User: The target is a MarR family EPS-associated transcriptional regulator from Pseudomonadota.

Target: MTKLKQLQEDTHFRVLALLEKNPDISQRDMAKALGVSLGGANYALRALVDRGMVKAQNFSKSERKLAYAYVLTPQGLAEKTKLTAYFLKRKMAEYEALKAEIDSLQHALHDQRQSALTFDNEH

Starting nanobody, numbered sequentially along its chain: EVQLVESGGGLVQPGGSLRLSCAASGGTLSDDNSGWFRQAPGKEREFVAAINSFLRLTAYADSVKGRFTISADNSKNTAYLQMNSLKPEDTAVYYCAKKKDRDILDWGQGTLVTVSS

Here is the predicted structure of the unmutated complex.
Amino acid sequence: MTKLKQLQEDTHFRVLALLEKNPDISQRDMAKALGVSLGGANYALRALVDRGMVKAQNFSKSERKLAYAYVLTPQGLAEKTKLTAYFLKRKMAEYEALKAEIDSLQHALHDQRQSALTFDNEH
Amino acid sequence: EVQLVESGGGLVQPGGSLRLSCAASGGTLSDDNSGWFRQAPGKEREFVAAINSFLRLTAYADSVKGRFTISADNSKNTAYLQMNSLKPEDTAVYYCAKKKDRDILDWGQGTLVTVSS
């Protein structure tokens, strides 16, 4: 999987998760929540709408609102579940790699202390 | 802040047609929802139509479905409201609006549409 495809899938997952929690979020607030450009958030949302993962529903009729409610379709819920599993698996791999690095550094520090104690005891 | 300027209002007979324009400056119209509201004398402002041209989404008030069509030309940073089969009850000041934040809209100054004999 290319880094570009992986980044796109991560963005799609985060958009789907955010919409599930906040279906009437503005596109600008979505970009802020995701930590991406407005263009990036909009492009991801459009891709999900075009693929039938998200649809607009219950448009606001209030004089102070101009919002779609974005609803995950059954295909969108299935896609979110699949992407959740992918995202979790990747994060667990990152966690294990980080844990191994930390363990190695801790072991190296312990060995330095043991070497210092052994040297002192011989003298 | 986005600045919105409506045009195309006027006097028209029942059954006639008008096209309203909403030209935007100081920001991009297509980067969130935009649309039209109207306010008739003595009434509260009401929703008419909305578009997100980038997401290819539109919505209409029940009272205008089938008669009004919202569209946008992103290259001109302009939204349009085509109003056909106009009725006296469509008489109102029509306002263009663009979503700025969750509950905050940028508003135009309005254009008057009068439908009468």

Expert: Every structure and binding outcome here is computed, and none is measured.

User: Would the L55->F, R56->K variant bind more weakly than its parent, the starting nanobody, or more strongly?

Expert: More weakly, by prediction. Binder L55 rests against target L45, R46 and Y70, while binder R56 puts a positive charge near that same R46. The variant has no reliable pose. Lysine keeps the charge and phenylalanine may crowd the site, but their effects cannot be separated. The parent stays.

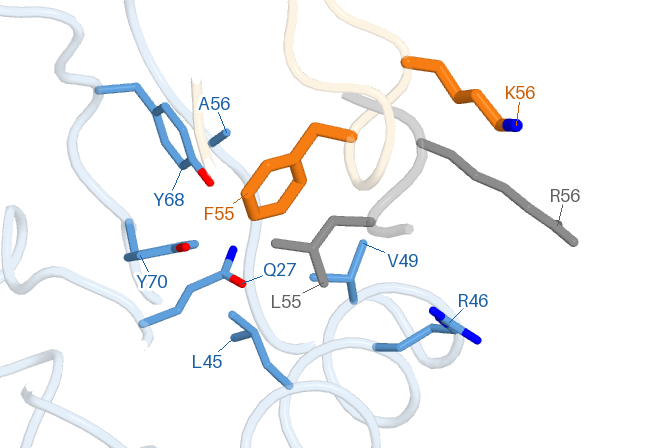
L55->F and R56->K near target L45, R46 and Y70, with old side chains gray, new ones orange and target residues blue. Each close-up shows one of several predicted models, with close polar atoms joined by dashes; the description keeps to bonds found in a majority of the models.

User: True or false: S34->V with I104->W would outperform the parent.

Expert: False, they are predicted to tie, so neither change is kept. Binder position 34 loses a faint contact with target L66, and binder W104 gains one. The pose shifts, bringing binder L57 against target V49 but costing binder N33 its hydrogen bond to target L66.

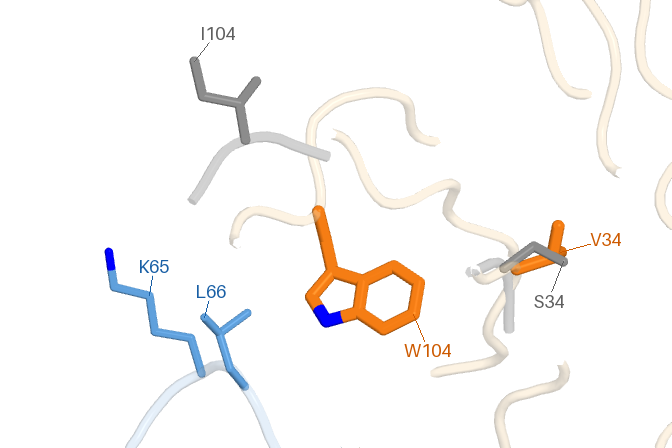
S34->V and I104->W near target K65 and L66, with the parent laid onto the new pose.

User: After S34->R, how well does this nanobody bind?

Expert: Less well than before, the prediction says. The serine only grazes target L66, and with arginine no dependable pose emerges. A long, charged side chain may fit poorly there, and S34 stays.

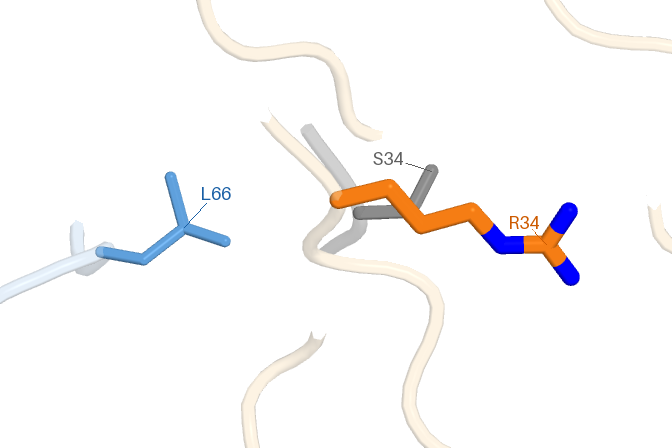
S34->R beside target L66.

User: Would F54->Y with K98->T be expected to raise or lower binding?

Expert: Neither; predicted binding is about level. Binder F54 contacts target N42, Y43 and R46, whereas tyrosine keeps only N42. Threonine removes a positive charge near target R28, and binder R102 gains a salt bridge to target D29. Gains and losses may cancel, and the parent stands.

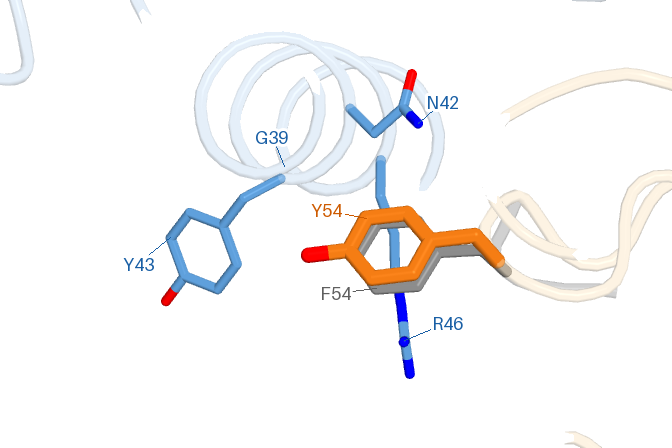
F54->Y near target N42, Y43 and R46.

User: True or false: the D31->I, R56->D variant binds less tightly than the parent.

Expert: True, as modelled, so it is dropped. Binder D31 forms a salt bridge with target R28, which isoleucine cannot make. Aspartate at 56 might seem suited to target R46, but there is no trustworthy pose to show such a pairing.

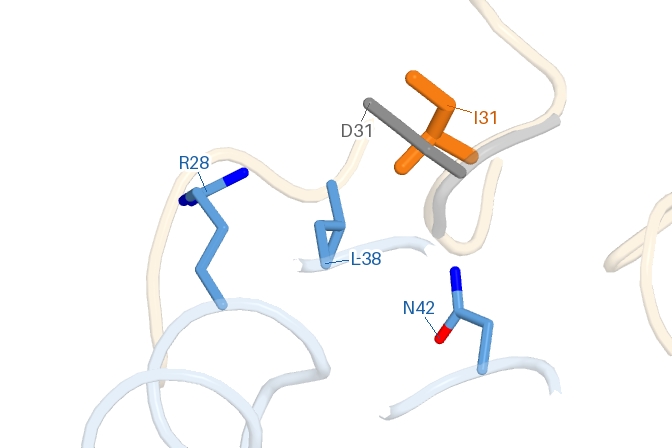
D31->I near target R28, L38 and N42.

User: Would L55->F with A59->F make binding weaker or stronger?

Expert: Weaker is the prediction, and neither is kept. Binder L55 sits against the target helix carrying L45, and binder A59 against target F59. Two added rings may overfill these spots, though the variant's placement is too uncertain to tell.

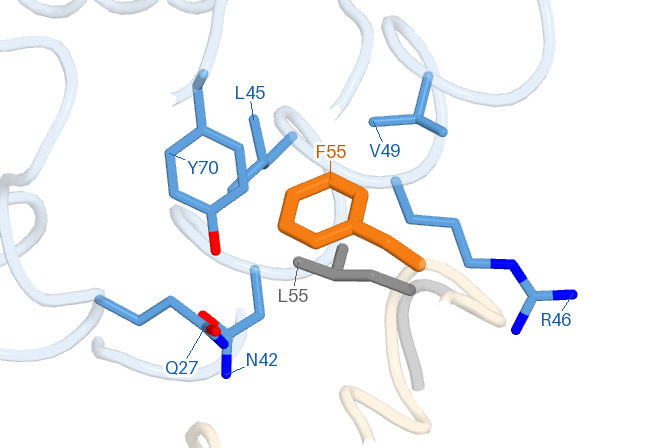
L55->F near target L45, R46 and Y70, with the variant laid onto the parent's pose.

User: True or false: D32->A with N52->K would outperform the parent.

Expert: False, it is expected to underperform. Binder D32 and N52 both hydrogen-bond to target Q27. Alanine has no polar side chain and lysine is longer and charged, which may explain why no convincing pose appears. The parent stays.

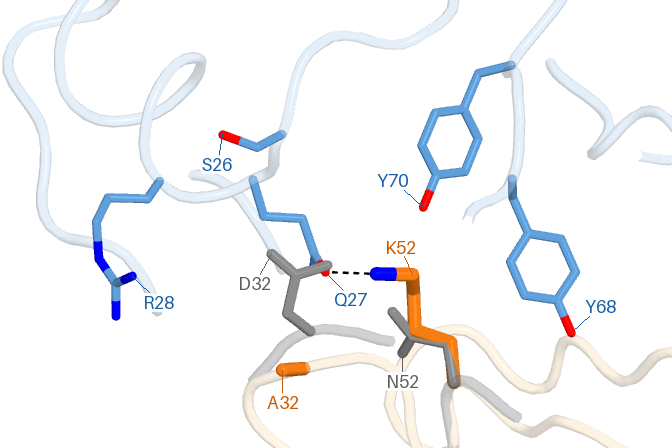
D32->A and N52->K near target Q27, R28 and Y68.

User: After L55->S and R56->Q, how well does it bind?

Expert: Less well, by prediction, so both are discarded. Glutamine removes the positive charge near target R46, but serine gives up leucine's hydrophobic bulk against target L45 and Y70. That loss may dominate, though no settled pose confirms it.

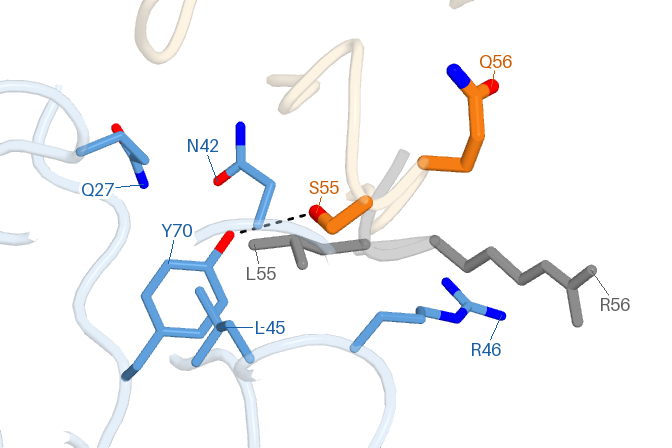
L55->S and R56->Q near target L45, R46 and Y70.

User: Would K99->R with K100->V raise or lower binding?

Expert: Raise it, as modelled. Binder K99 simply lies against target S26; arginine keeps that contact, reaches target A67 and hydrogen-bonds to the backbone of target D24. Binder V100 makes a backbone hydrogen bond to target R28, which the lysine only brushes. Either change could help, and both carry forward.

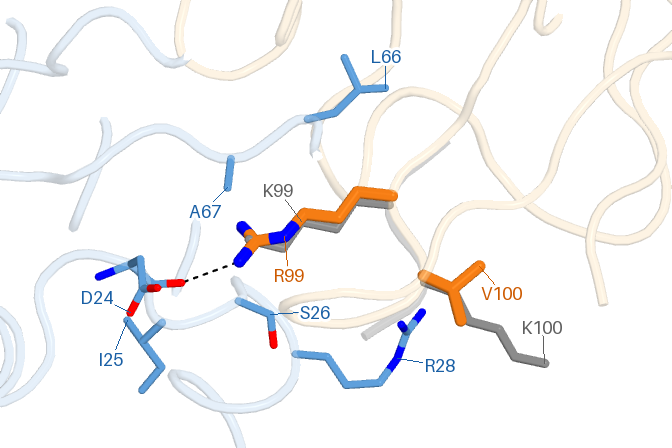
K99->R and K100->V near target D24, S26, R28 and A67.

User: True or false: the N33->A, N52->I variant binds less tightly than this new parent.

Expert: False; it is predicted to bind more tightly and becomes the parent. Alanine loses a hydrogen bond to target L66 but still touches target L66 and Y68. Binder N52 now only skims target Q27, whereas isoleucine meets target F59 and Y68. Nonpolar side chains plausibly suit this aromatic patch.

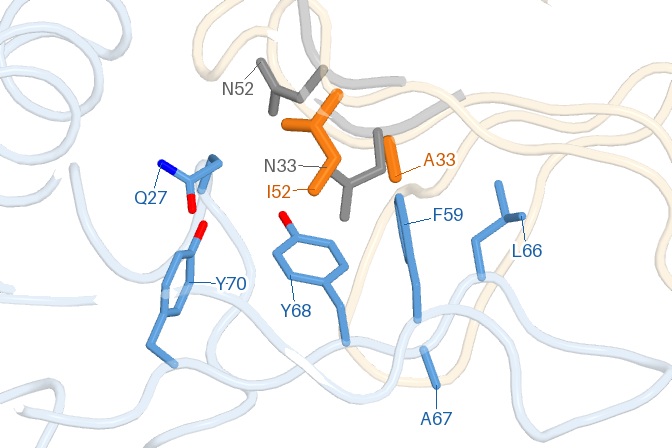
N33->A and N52->I near target F59, L66 and Y68.

User: Would G35->I with I52->A bind more weakly or more strongly?

Expert: Far more weakly, by prediction, and no credible pose remains. Alanine probably cannot cover target F59 and Y68 as isoleucine does, while replacing glycine adds bulk beside target L66. Either could be responsible, and neither is kept.

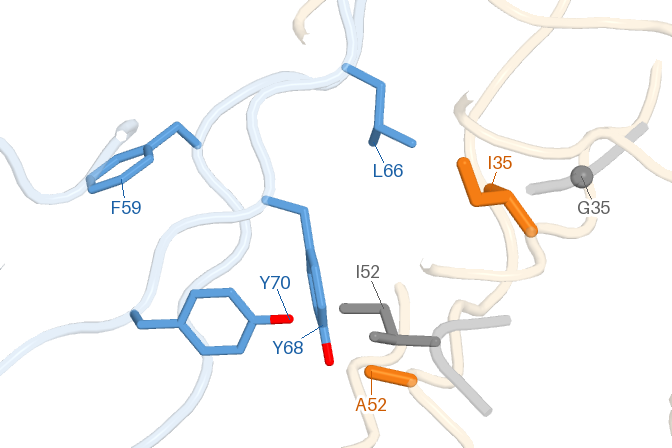
G35->I and I52->A near target F59, L66 and Y68.

User: True or false: D32->E with D101->N would outperform the parent.

Expert: False, the computed result is a tie, so the parent stays. Glutamate preserves the hydrogen bond to target Y68 and adds one to the backbone of target Q27. Asparagine removes a negative charge near target D29 but loses a hydrogen bond to target S26, perhaps offsetting the gains.

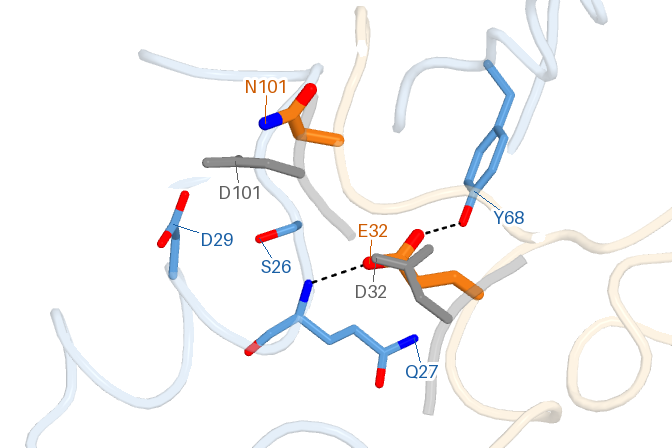
D32->E and D101->N near target S26, Q27, D29 and Y68.

User: How well does it bind after R99->V and L105->D?

Expert: Predicted binding falls, and both are dropped. In the parent, binder R99 hydrogen-bonds to target Y68, and binder L105 lies against target K65 and L66. Neither replacement holds a stable contact. The pose moves, and binder D32 also loses its bond to target Y68.

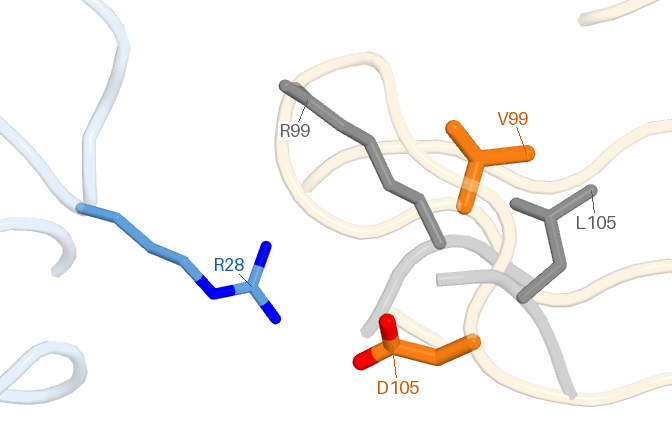
R99->V and L105->D with target R28, the parent laid onto the new pose.

User: Would S34->A with R102->K raise or lower binding?

Expert: It is expected to raise it, and both carry forward. Alanine grazes target L66 as serine does, and lysine retains arginine's salt bridge to target D24. Contacts elsewhere are both gained and lost, leaving no clear explanation.

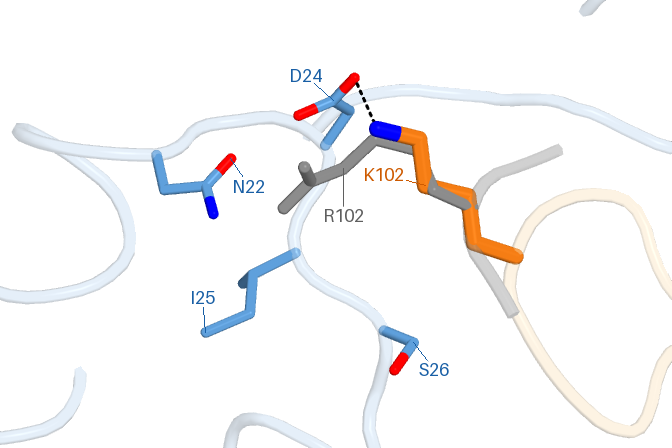
R102->K near target N22, D24 and S26.

User: True or false: the F54->E variant binds less tightly than the parent.

Expert: True, far less tightly in the prediction, so F54 stays. Its ring rests on target L45 and R46, whereas glutamate just hydrogen-bonds to target N42. Binder L55 also loses target V49 and Y68. A polar bond apparently cannot replace packing along this helix.

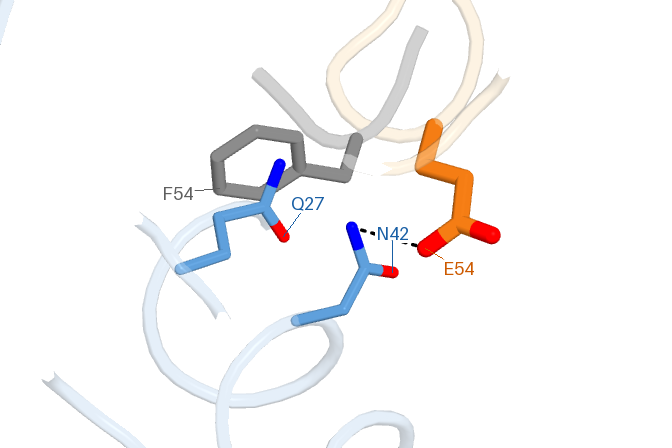
F54->E near target Q27 and N42, with the parent laid onto the new pose.

User: Would L105->F make binding weaker or stronger?

Expert: Weaker, as modelled, and it is not kept. Both side chains lie against target K65 and L66, so the contacts do not explain the drop. The larger ring may fit less comfortably.

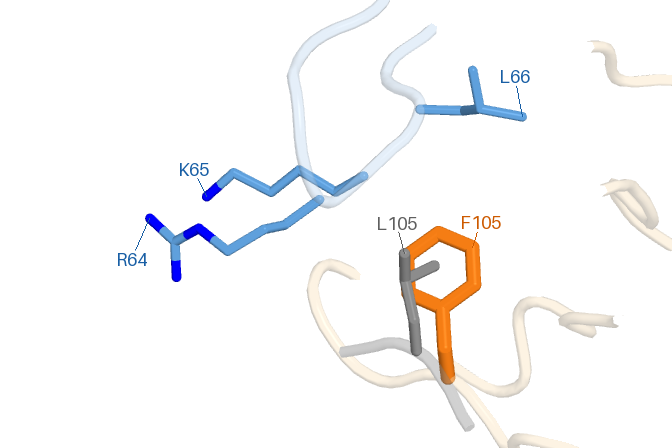
L105->F near target R64, K65 and L66.

User: True or false: L105->S would outperform the parent.

Expert: True, by prediction, and it becomes the parent. Serine keeps the contact with target K65 and trades packing against target L66 for a hydrogen bond to its backbone. Binder D31 also regains its salt bridge to target R28. A small hydroxyl seems to suit this loop better than bulk.

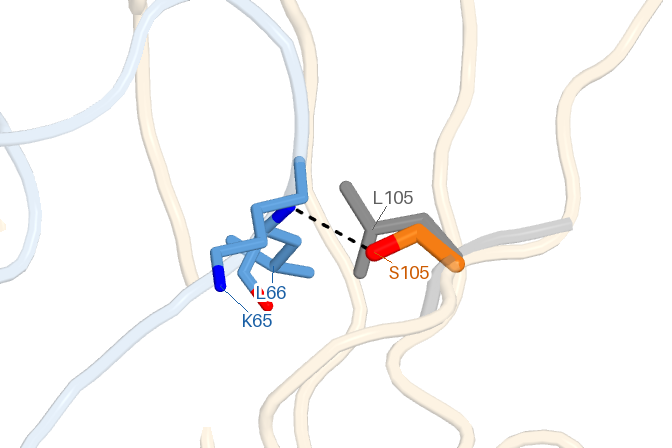
L105->S near target K65 and L66, with the parent laid onto the new pose.

User: After F54->I and V100->Y, how well does it bind?

Expert: About as well as before, the prediction says, so neither is kept. Binder F54 touches target Q27, N42 and L45, while isoleucine keeps only N42. Tyrosine turns valine's faint contact with target R28 into packing and a backbone hydrogen bond, which may compensate.

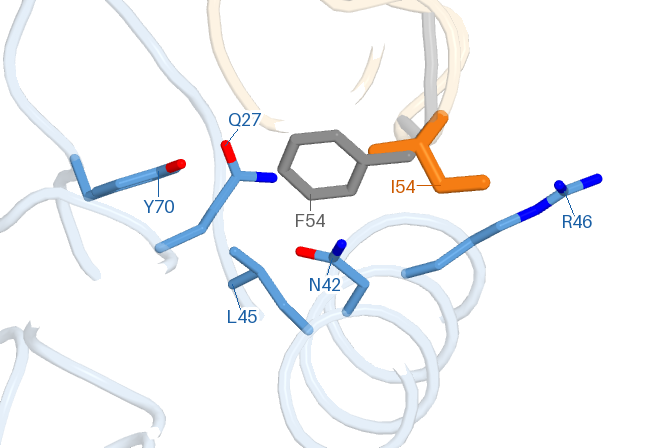
F54->I near target Q27, N42 and L45.

User: Which design is best overall, and what does this target want?

Expert: The best carries N33->A, S34->A, N52->I, K99->R, K100->V, R102->K and L105->S. It is predicted to bind far better than the start, with moderate confidence in the modelled interface.

Final nanobody: EVQLVESGGGLVQPGGSLRLSCAASGGTLSDDAAGWFRQAPGKEREFVAAIISFLRLTAYADSVKGRFTISADNSKNTAYLQMNSLKPEDTAVYYCAKRVDKDISDWGQGTLVTVSS

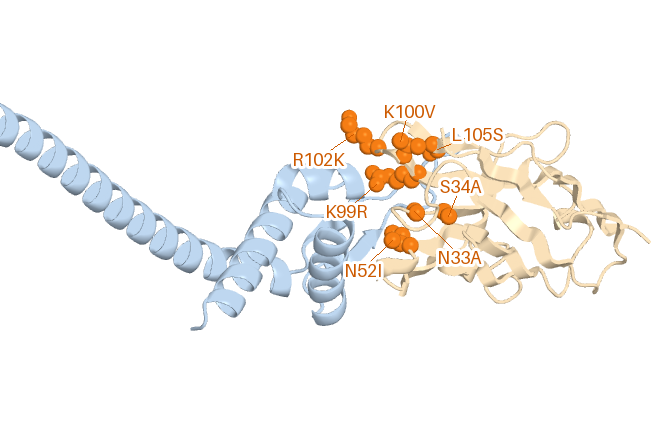
The final complex, target pale blue and binder pale orange, with side chains that differ from the start as orange spheres.

The predictions favor a hydrophobic center: binder A33, I52 and A59 on the patch formed by target F59, L66 and Y68, and binder F54, L55 and L57 along the target helix from N42 to V49. Around it they favor polar partners, with binder D31 pairing with target R28, binder D32 and R99 hydrogen-bonding to target Y68, and a small S105 reaching the backbone of target L66.

Single changes argue against glutamate at binder position 54, arginine at 34 and phenylalanine at 105. Replacing binder L55 or shrinking binder I52 or R99 is also disfavored in the predictions, though that evidence comes only from paired changes.